Q: The target's only tryptophan sits on a helix near an exposed strand. The protein is a disease resistance R13L4/SHOC-2-like LRR domain-containing protein from the grass family, Poaceae, and this may be just one domain of it.

The target sequence: MVTELYNLRYLDFSHTKVKQIPASFRKLVNLQVLDLRFSYVEELPLEVTMLTNLRHLHVSAVYEFQERSLNCFSATNIPGNICRLKNLQALQTVSANKDLVSQLGNLTLMRSLAIMKVRQSYIAELWSSLTKMPNLSRLFISAYDMDEILDLKMLKPLPNLKLF

The starting 70-residue minibinder: RLVAYLAKRASRIVEEARRVGSPESVRKINALFIEIDDDGIVHVTLIFRDAETGEIRRFSISFTEEELRQ

Predicted starting complex, target first:
């Protein structure tokens, strides 16, 4: 039983009533995929940041865009050290804050990123971090709330595109 | 690669979006979704508040990676 858990590479708890991720998850050292979409998990424990082989971490779903769909988005709270997981290729959907945005550029292998609750005050820093992700092919960004406005001026061409 | 392509074409995306909303409101968005699909088509969706009506509007545009490089 325990030996089989150490070999686990894929764990899908999506569409379950799971509410908590136990600290014993640190033992899943070979885990590459963790899917918690449509579960009851609201916060990831710090031990998830020890899973250095993670490539895909799905913690919240982005709801389909319907009338007023912005109000249907949810995000899971993520420990501040999640950017230590340098093998991440997919991360969805996380709440933004200044600490996350400042370190996000360390995730250079990112292909798919969904980030919510973004404020205009750090949108330029977020954009700068995204430029360090040459393989990024799917991006979702939403503002902090319906009153927060993200100005598209941050989409201006960057001076050094050779980094890609 | 997506961010580099988007940066090169930001003014074109905004210009095309202006045809469905007021010019000022299209630059000021609540959400942005961008995806390159398996066929190499880039899909961009903007969600914004229309400055005149206060309604939440959606604008979507698609183009190839080749169009982005031009």
């Amino acid at each position: 039983m325990v030996t089989e858990l150490y070999n686990l590479r894929y764990l899908d708890f999506s569409h379950t009533k799971v509410k908590q991720i136990p600290a014993s998850f640190r033992k899943l050292v070979n885990l590459q995929v963790l899917d918690l979409r449509f579960s009851y998990v609201e916060e990831l424990p710090l031990e998830v940041t020890m899973l250095t082989n993670l490539r895909h971490l799905h913690v919240s779903a982005v709801y389909e865009f319907q009338e007023r769909s912005l109000n249907c988005f949810s995000a899971t709270n993520i420990p501040g050290n999640i950017c230590r997981l340098k093998n991440l290729q997919a991360l969805q959907t996380v709440s933004a804050n200044k600490d996350l945005v400042s370190q996000l550029g360390n995730l250079t292998l990112m292909r798919s990123l969904a980030i919510m609750k973004v404020r205009q005050s750090y949108i330029a820093e977020l954009w700068s971090s995204l430029t360090k992700m040459p393989n990024l092919s799917r991006l979702f960004i939403s503002a902090y709330d319906m009153d927060e406005i993200l100005d598209l001026k941050m989409l201006k061409p960057l001076p050094n595109l050779k980094l890609f | 690669r997506l961010v580099a392509y988007l940066a090169k074409r930001a003014s074109r995306i905004v210009e095309e979006a202006r045809r469905v909303g007021s010019p000022e409101s299209v630059r000021k968005i609540n959400a942005l979704f961008i995806e390159i699909d398996d066929d190499g088509i880039v899909h961009v969706t903007l969600i914004f508040r229309d400055a005149e009506t206060g309604e939440i509007r959606r604008f979507s545009i698609s183009f190839t990676e080749e169009e982005l490089r031009q």

How do they meet?

A: The binder's first helix lays Val3 and Leu6 against that tryptophan, Trp127. Binder residues 27 to 36, a loop and the first strand, run alongside the target from Leu152 back to Ser137, joined by backbone hydrogen bonds. All structures here, and all verdicts on whether binding rises, falls or holds, are computed rather than measured.

Q: What happens when the binder takes Leu6Phe and Asn30Lys together?

A: Predicted affinity increases, and this becomes the working design. Phe6 meets the target's Trp127 and Leu155 as leucine did, and binder Leu32 now also reaches Trp127. Lys30, on the first strand, preserves the hydrogen bonds to the backbone of target Ala143, Met146 and Glu148. An aromatic partner may suit the tryptophan, and lysine the acidic loop, but neither substitution is isolated.

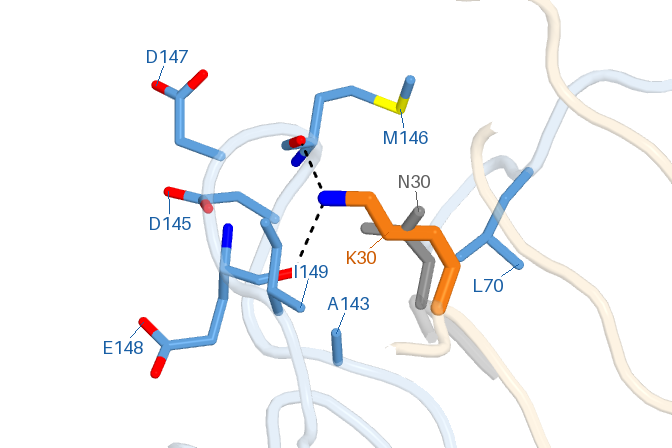
Asn30Lys beside target Ala143, Met146 and Glu148, with the old side chain gray, the new one orange and target residues blue. Only one of the repeated predictions is pictured each time, with dashes for its possible hydrogen bonds; the description keeps to bonds found in a majority of the models.

Q: What about Ile29Val, in the loop before that strand?

A: Predicted binding is unchanged, so Ile29 stays. The shorter valine stops packing against the target's Leu150 but retains the backbone bond to it and the contact with Leu152, which is apparently enough.

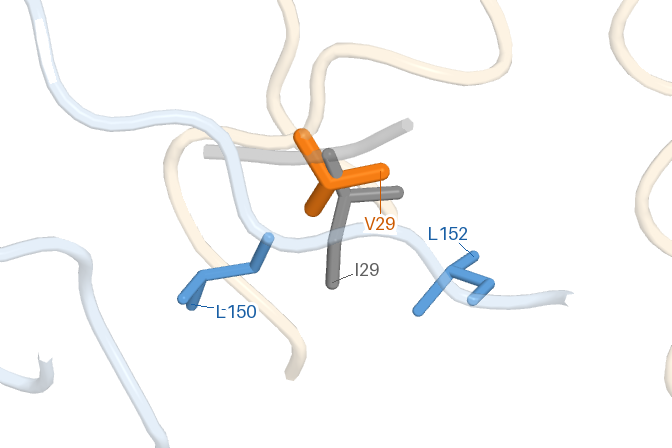
Ile29Val with target Leu150 and Leu152.

Q: How does Ala10Leu, on the first helix, fare?

A: It ranks about level and is set aside. In the working design alanine has no steady partner, whereas leucine reaches the target's Leu152 and Lys156. The added contact brings no evident benefit.

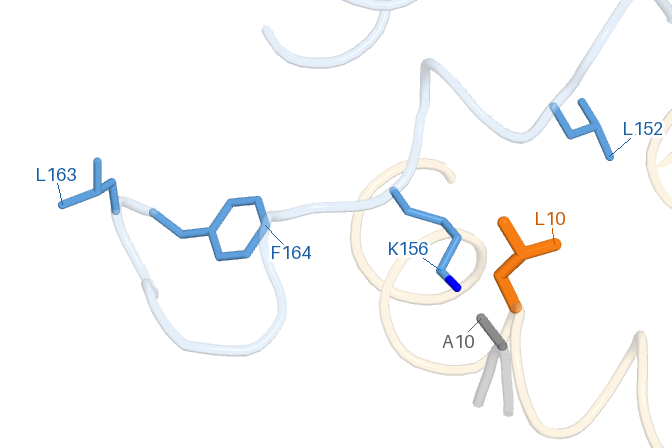
Ala10Leu near target Leu152 and Lys156.

Q: And Phe33Glu, in the middle of the first strand?

A: This variant is expected to be a weaker binder, so Phe33 stays. The ring lies against the target's Arg138 and Phe140, while glutamate forms a salt bridge with Arg138 and leaves Phe140. Here the charge pair seems not to repay the lost packing.

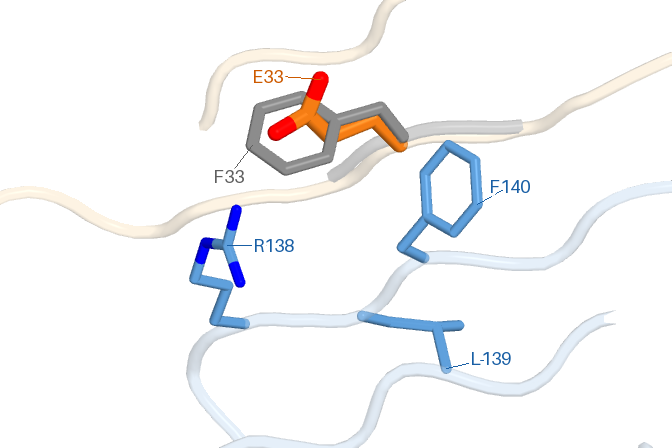
Phe33Glu beside target Arg138 and Phe140.

Q: The next step combines Ala4Val, Ala31Phe and Ile34Asp. What follows?

A: Predicted affinity decreases sharply, and all three are dropped. Beforehand, helical Ala4 touches the target's Leu161, Ala31 sits against Phe65 and Ser142, and Ile34 both packs and hydrogen-bonds with Leu139. Afterwards the binder cannot be placed reliably. A ring might crowd position 31, or a charge might be unwelcome beside Leu139, but the blame cannot be divided.

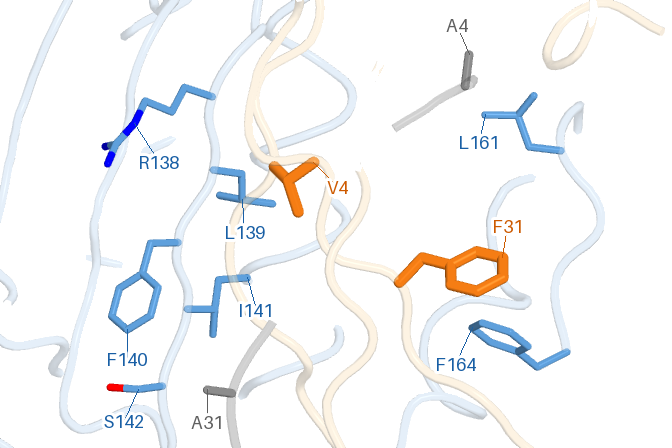
Ala31Phe and Ala4Val laid onto the earlier design's pose, with target Phe140, Ser142 and Leu161.

Q: What does Lys28Leu do in the binder's loop?

A: The ranking holds steady, and lysine remains. Both side chains rest on the target's Ile149, and leucine adds Asp151. Binder Leu46 also reaches target Leu152, while binder Arg27 comes near the like-charged Lys153, so small gains and costs may cancel.

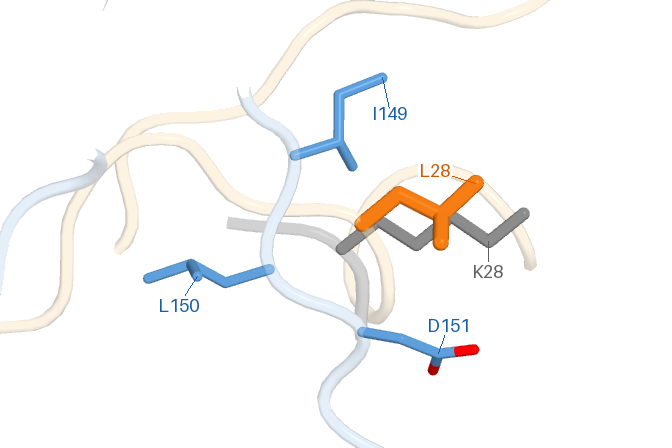
Lys28Leu with target Ile149 and Asp151.

Q: How about Val3Ile, Ala10Leu and Leu68Ala together?

A: Predicted binding is improved, and all three enter the working design. Ile3 keeps valine's contacts with the target's Trp127 and Leu130 and extends to Leu136. Leu10 reaches target Leu152, while position 68, on the second helix, has no steady partner either way. Elsewhere, binder Arg49 gains a bond to the target's Met146 backbone, and binder Ile36 and Ile47 lose packing. Fuller hydrophobic contact at position 3 is a plausible cause, though unproven.

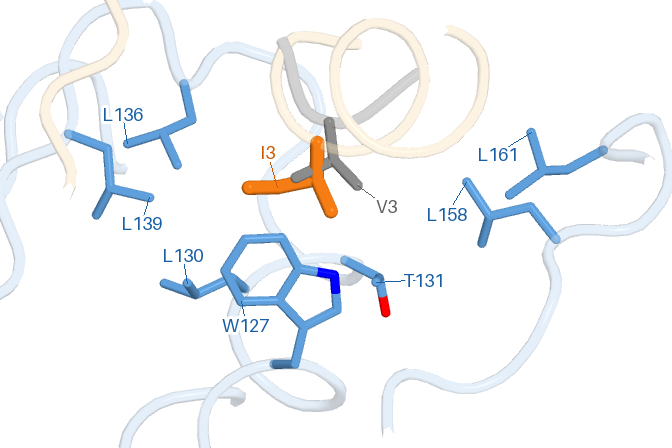
Val3Ile among target Trp127, Leu130 and Leu136.

Q: Suppose Leu2Ile comes with two reversals, Ile3Val and Ala68Leu?

A: That design ranks lower and is discarded. Ile2 retains the target's Leu136 and Ser137 but loses Arg138, and Val3 gives up Leu136. Position 68 still has no steady contact, and binder Lys28 and Lys30 lose their links to target Asp151 and Asp145, respectively. This fits a preference for leucine at 2 or isoleucine at 3 without separating them.

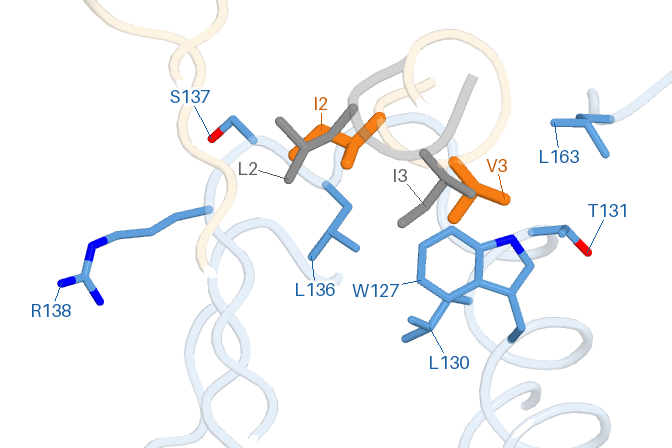
Ile3Val and Leu2Ile with target Trp127, Leu136 and Arg138.

Q: What comes of Phe6Tyr with Phe33Met?

A: Predicted binding is greatly reduced, so both phenylalanines stay. The binder shifts position, and Tyr6 loses the hold on the target's Trp127. Where Phe33 covers target Leu70, Arg138 and Phe140, methionine only grazes Leu139 and Phe140. Either a hydroxyl at a hydrophobic contact or the loss of a flat ring could be responsible.

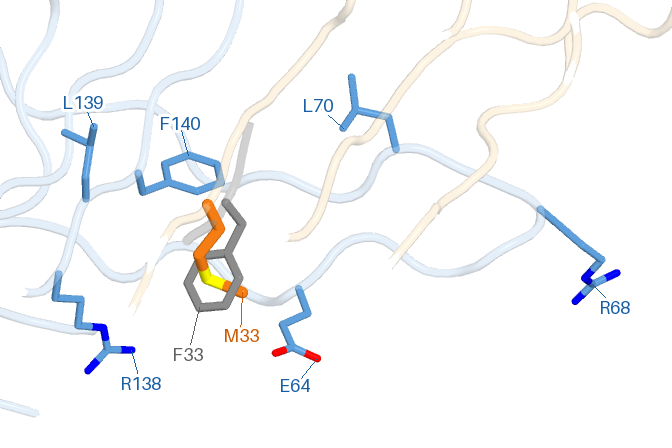
Phe33Met near target Leu70, Arg138 and Phe140.

Q: And Ile34Ala, on the first strand?

A: Predicted affinity holds level, and isoleucine is retained. In this working design, position 34 meets the target's Leu139 through a backbone bond, which alanine makes equally well. Binder Ile3 and Ile47 pick up target Thr131 and Phe65, respectively. The larger side chain appears dispensable.

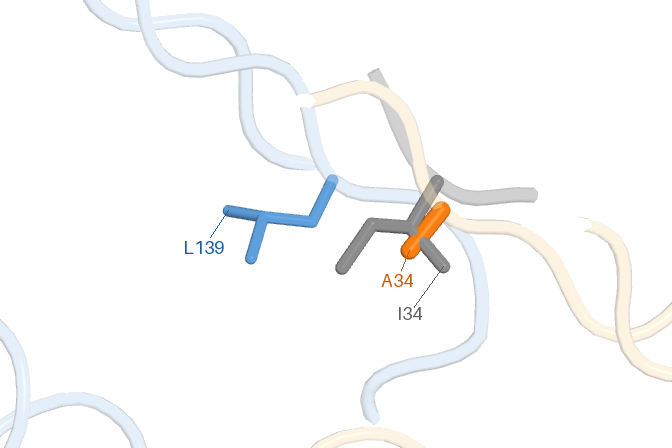
Ile34Ala beside target Leu139.

Q: What is the effect of Arg27Asn, Ile36Asn and Arg58Gln?

A: They leave predicted binding unchanged and are not adopted. Asn27 loses arginine's salt bridge to the target's Asp151 and its packing on Leu152 and Lys153. On the third strand, Gln58 trades a hydrogen bond with target Ser69 for a faint touch of Phe65. The backbone bonds from position 27 to Leu152 and from 36 to Ser137 survive, suggesting they matter more than these side chains.

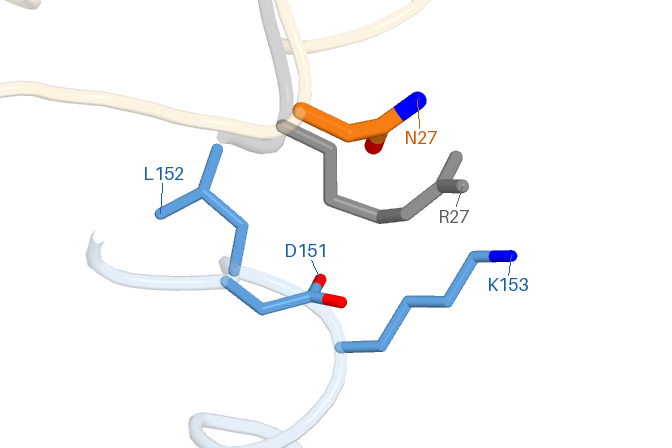
Arg27Asn with target Asp151, Leu152 and Lys153.

Q: How does the first strand take Leu32Arg with Phe33Trp?

A: The variant is expected to be a far weaker binder and goes no further. No trustworthy arrangement of the complex emerges. Leu32 ordinarily packs against the target's Trp127 and bonds to the Ile141 backbone, so arginine would put a charge in hydrophobic surroundings. Tryptophan may also be too large for Phe33's place on target Arg138 and Phe140.

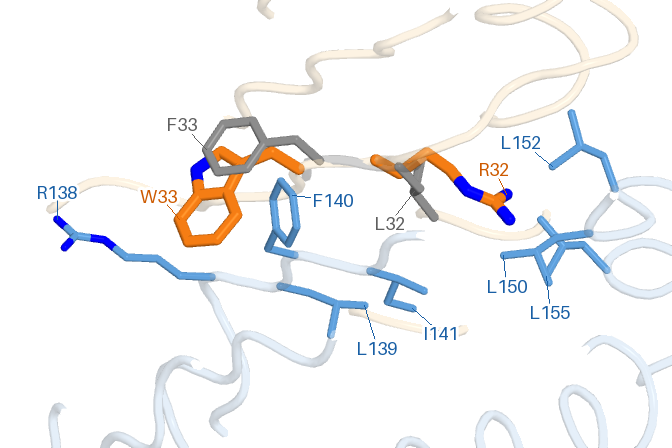
Phe33Trp and Leu32Arg near target Arg138, Phe140 and Ile141.

Q: What about Arg27Thr alone?

A: Predicted affinity increases, and Thr27 joins the working design. Threonine keeps the backbone bond to the target's Leu152 and the contact with Lys153, but gives up the Asp151 salt bridge and the packing on Leu152. The contacts do not explain the gain. Removing a positive charge near Lys153 might help, yet asparagine also does that, with no net gain in its combination.

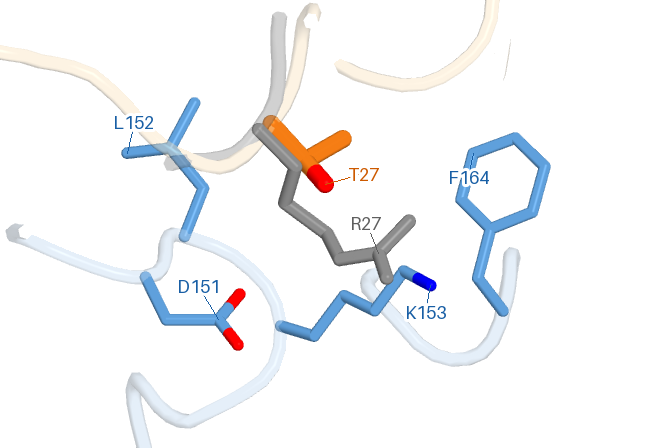
Arg27Thr beside target Asp151, Leu152 and Lys153.

Q: What do Arg1Met and Val14Phe bring?

A: The design ranks much the same, and neither is kept. At the binder's tip, Met1 preserves the backbone bond to the target's Pro134 and adds packing on Leu163 and Phe164. Phe14, on the first helix, reaches target Leu152 where valine has no steady contact. These additions may be too peripheral to count.

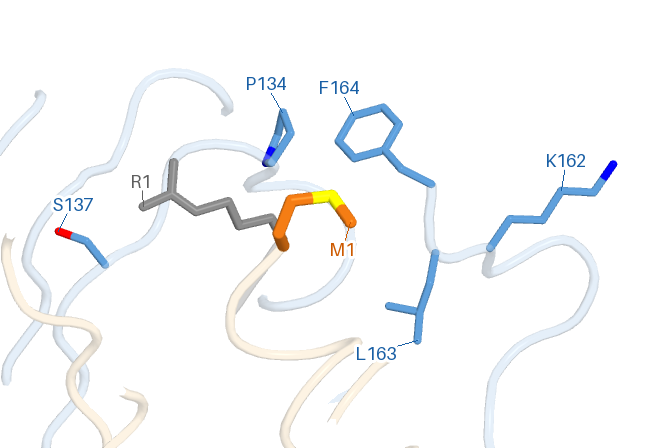
Arg1Met with target Pro134, Leu163 and Phe164.

Q: And if Val14Phe is paired with Ile29Val?

A: No real change in affinity is predicted, so the working design stands. Phe14 again reaches the target's Leu152, and Val29 again loses packing on Leu150 while holding its backbone bond. Binder Glu35 gains a salt bridge with target Arg138, without a net benefit.

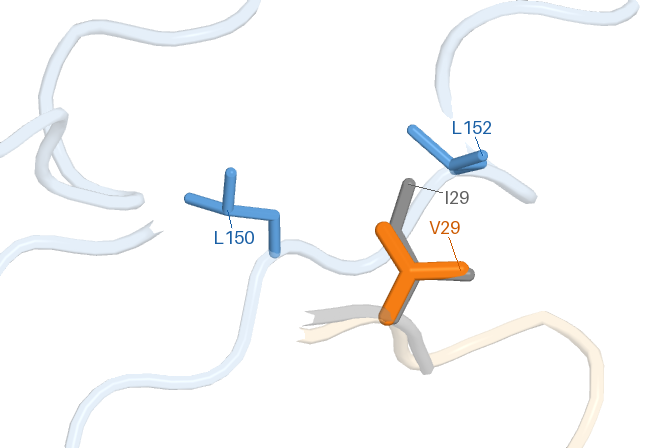
Ile29Val next to target Leu150 and Leu152.

Q: Where do Pro23Met, Ala31Met and Phe33Gln lead?

A: The design ranks far lower and is rejected. Loop position 23 has no steady target contact with either residue. Met31 meets the target's Phe140 and Ser142 as alanine does, and Gln33 keeps Phe140 but loses Arg138. Crowding at 31, the missing ring or a loop loosened by losing proline could each contribute.

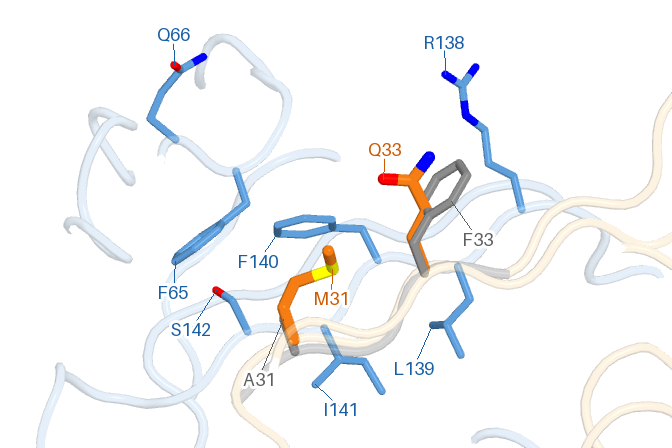
Ala31Met and Phe33Gln with target Arg138, Phe140 and Ser142.

Q: What does Phe33Glu do in the present working design?

A: This time predicted binding is essentially unchanged, and Phe33 remains. Glutamate again pairs with the target's Arg138, but now also keeps contact with Phe140, which may explain the milder result. Binder Arg18 and Thr27 also reach target Leu163, while Thr27 leaves Lys153. A substitution's effect can depend on the rest of the design.

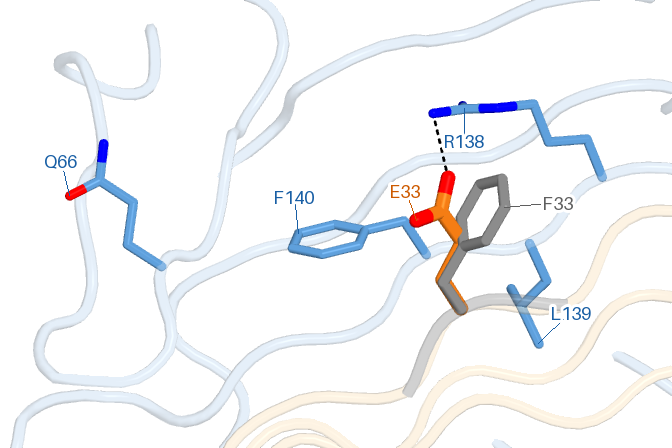
Phe33Glu with target Arg138 and Phe140.

Q: And Arg1Met by itself?

A: It ranks alongside the working design, which keeps arginine. The backbone bond to the target's Pro134 persists, and methionine adds a contact with Leu163. The side chain seems to matter little here.

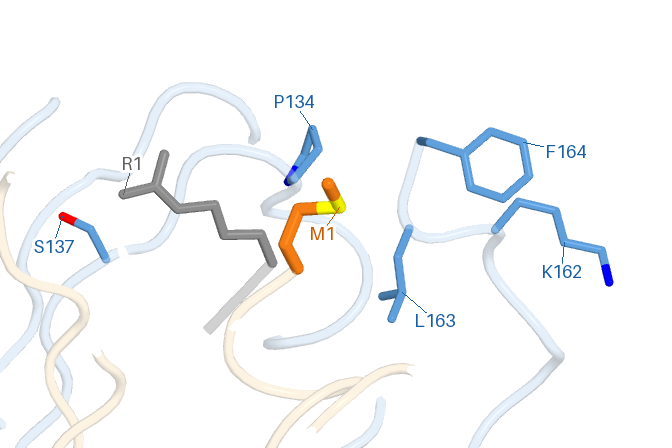
Arg1Met near target Pro134 and Leu163.

Q: What happens with Ile34Phe?

A: Predicted affinity decreases steeply, so Ile34 stays. The backbone bond to the target's Leu139 remains, and binder Phe6, Leu10 and Ile47 even gain contacts, so the contacts do not account for the loss. Since alanine is tolerated, the ring may simply be too bulky.

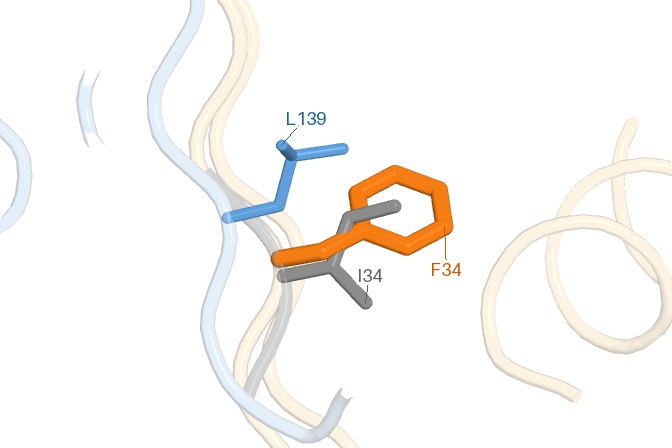
Ile34Phe beside target Leu139.

Q: Which design comes out best overall?

A: The one carrying Val3Ile, Leu6Phe, Ala10Leu, Arg27Thr, Asn30Lys and Leu68Ala. It is expected to be a much stronger binder than the start, and its interface is modelled with confidence.

Its sequence: RLIAYFAKRLSRIVEEARRVGSPESVTKIKALFIEIDDDGIVHVTLIFRDAETGEIRRFSISFTEEEARQ

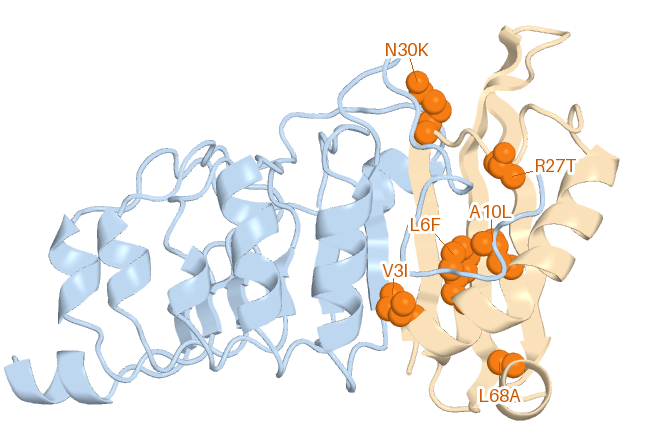
The whole final complex, with the target pale blue, the binder pale orange and side chains that differ from the start as orange spheres.

Q: So what does this target want from a binder?

A: The predictions favor a loop and strand that follow its exposed backbone, with binder positions 27, 29, 30, 32, 34 and 36 bonding to target Leu152, Leu150, Ala143, Ile141, Leu139 and Ser137. They also favor hydrophobic cover around the target's Trp127, supplied by binder Ile3, Phe6 and Leu32, with Leu2 against target Leu136 and Arg138. Lys30 accompanies a gain beside the acidic loop, though only the gain from threonine at 27 is isolated.

Phenylalanine is the safest choice at binder position 33, over the target's Arg138 and Phe140, with glutamate matching it in just one setting. Position 34 accepts isoleucine or alanine, and 29 isoleucine or valine. Phenylalanine at 34 is the clearest thing to avoid. Bulk at 31, charge at 32 or 34 and tyrosine at 6 are suspect, though they appear only in combinations. Extra hydrophobic contact at positions 1, 14 and 28 brings no predicted gain.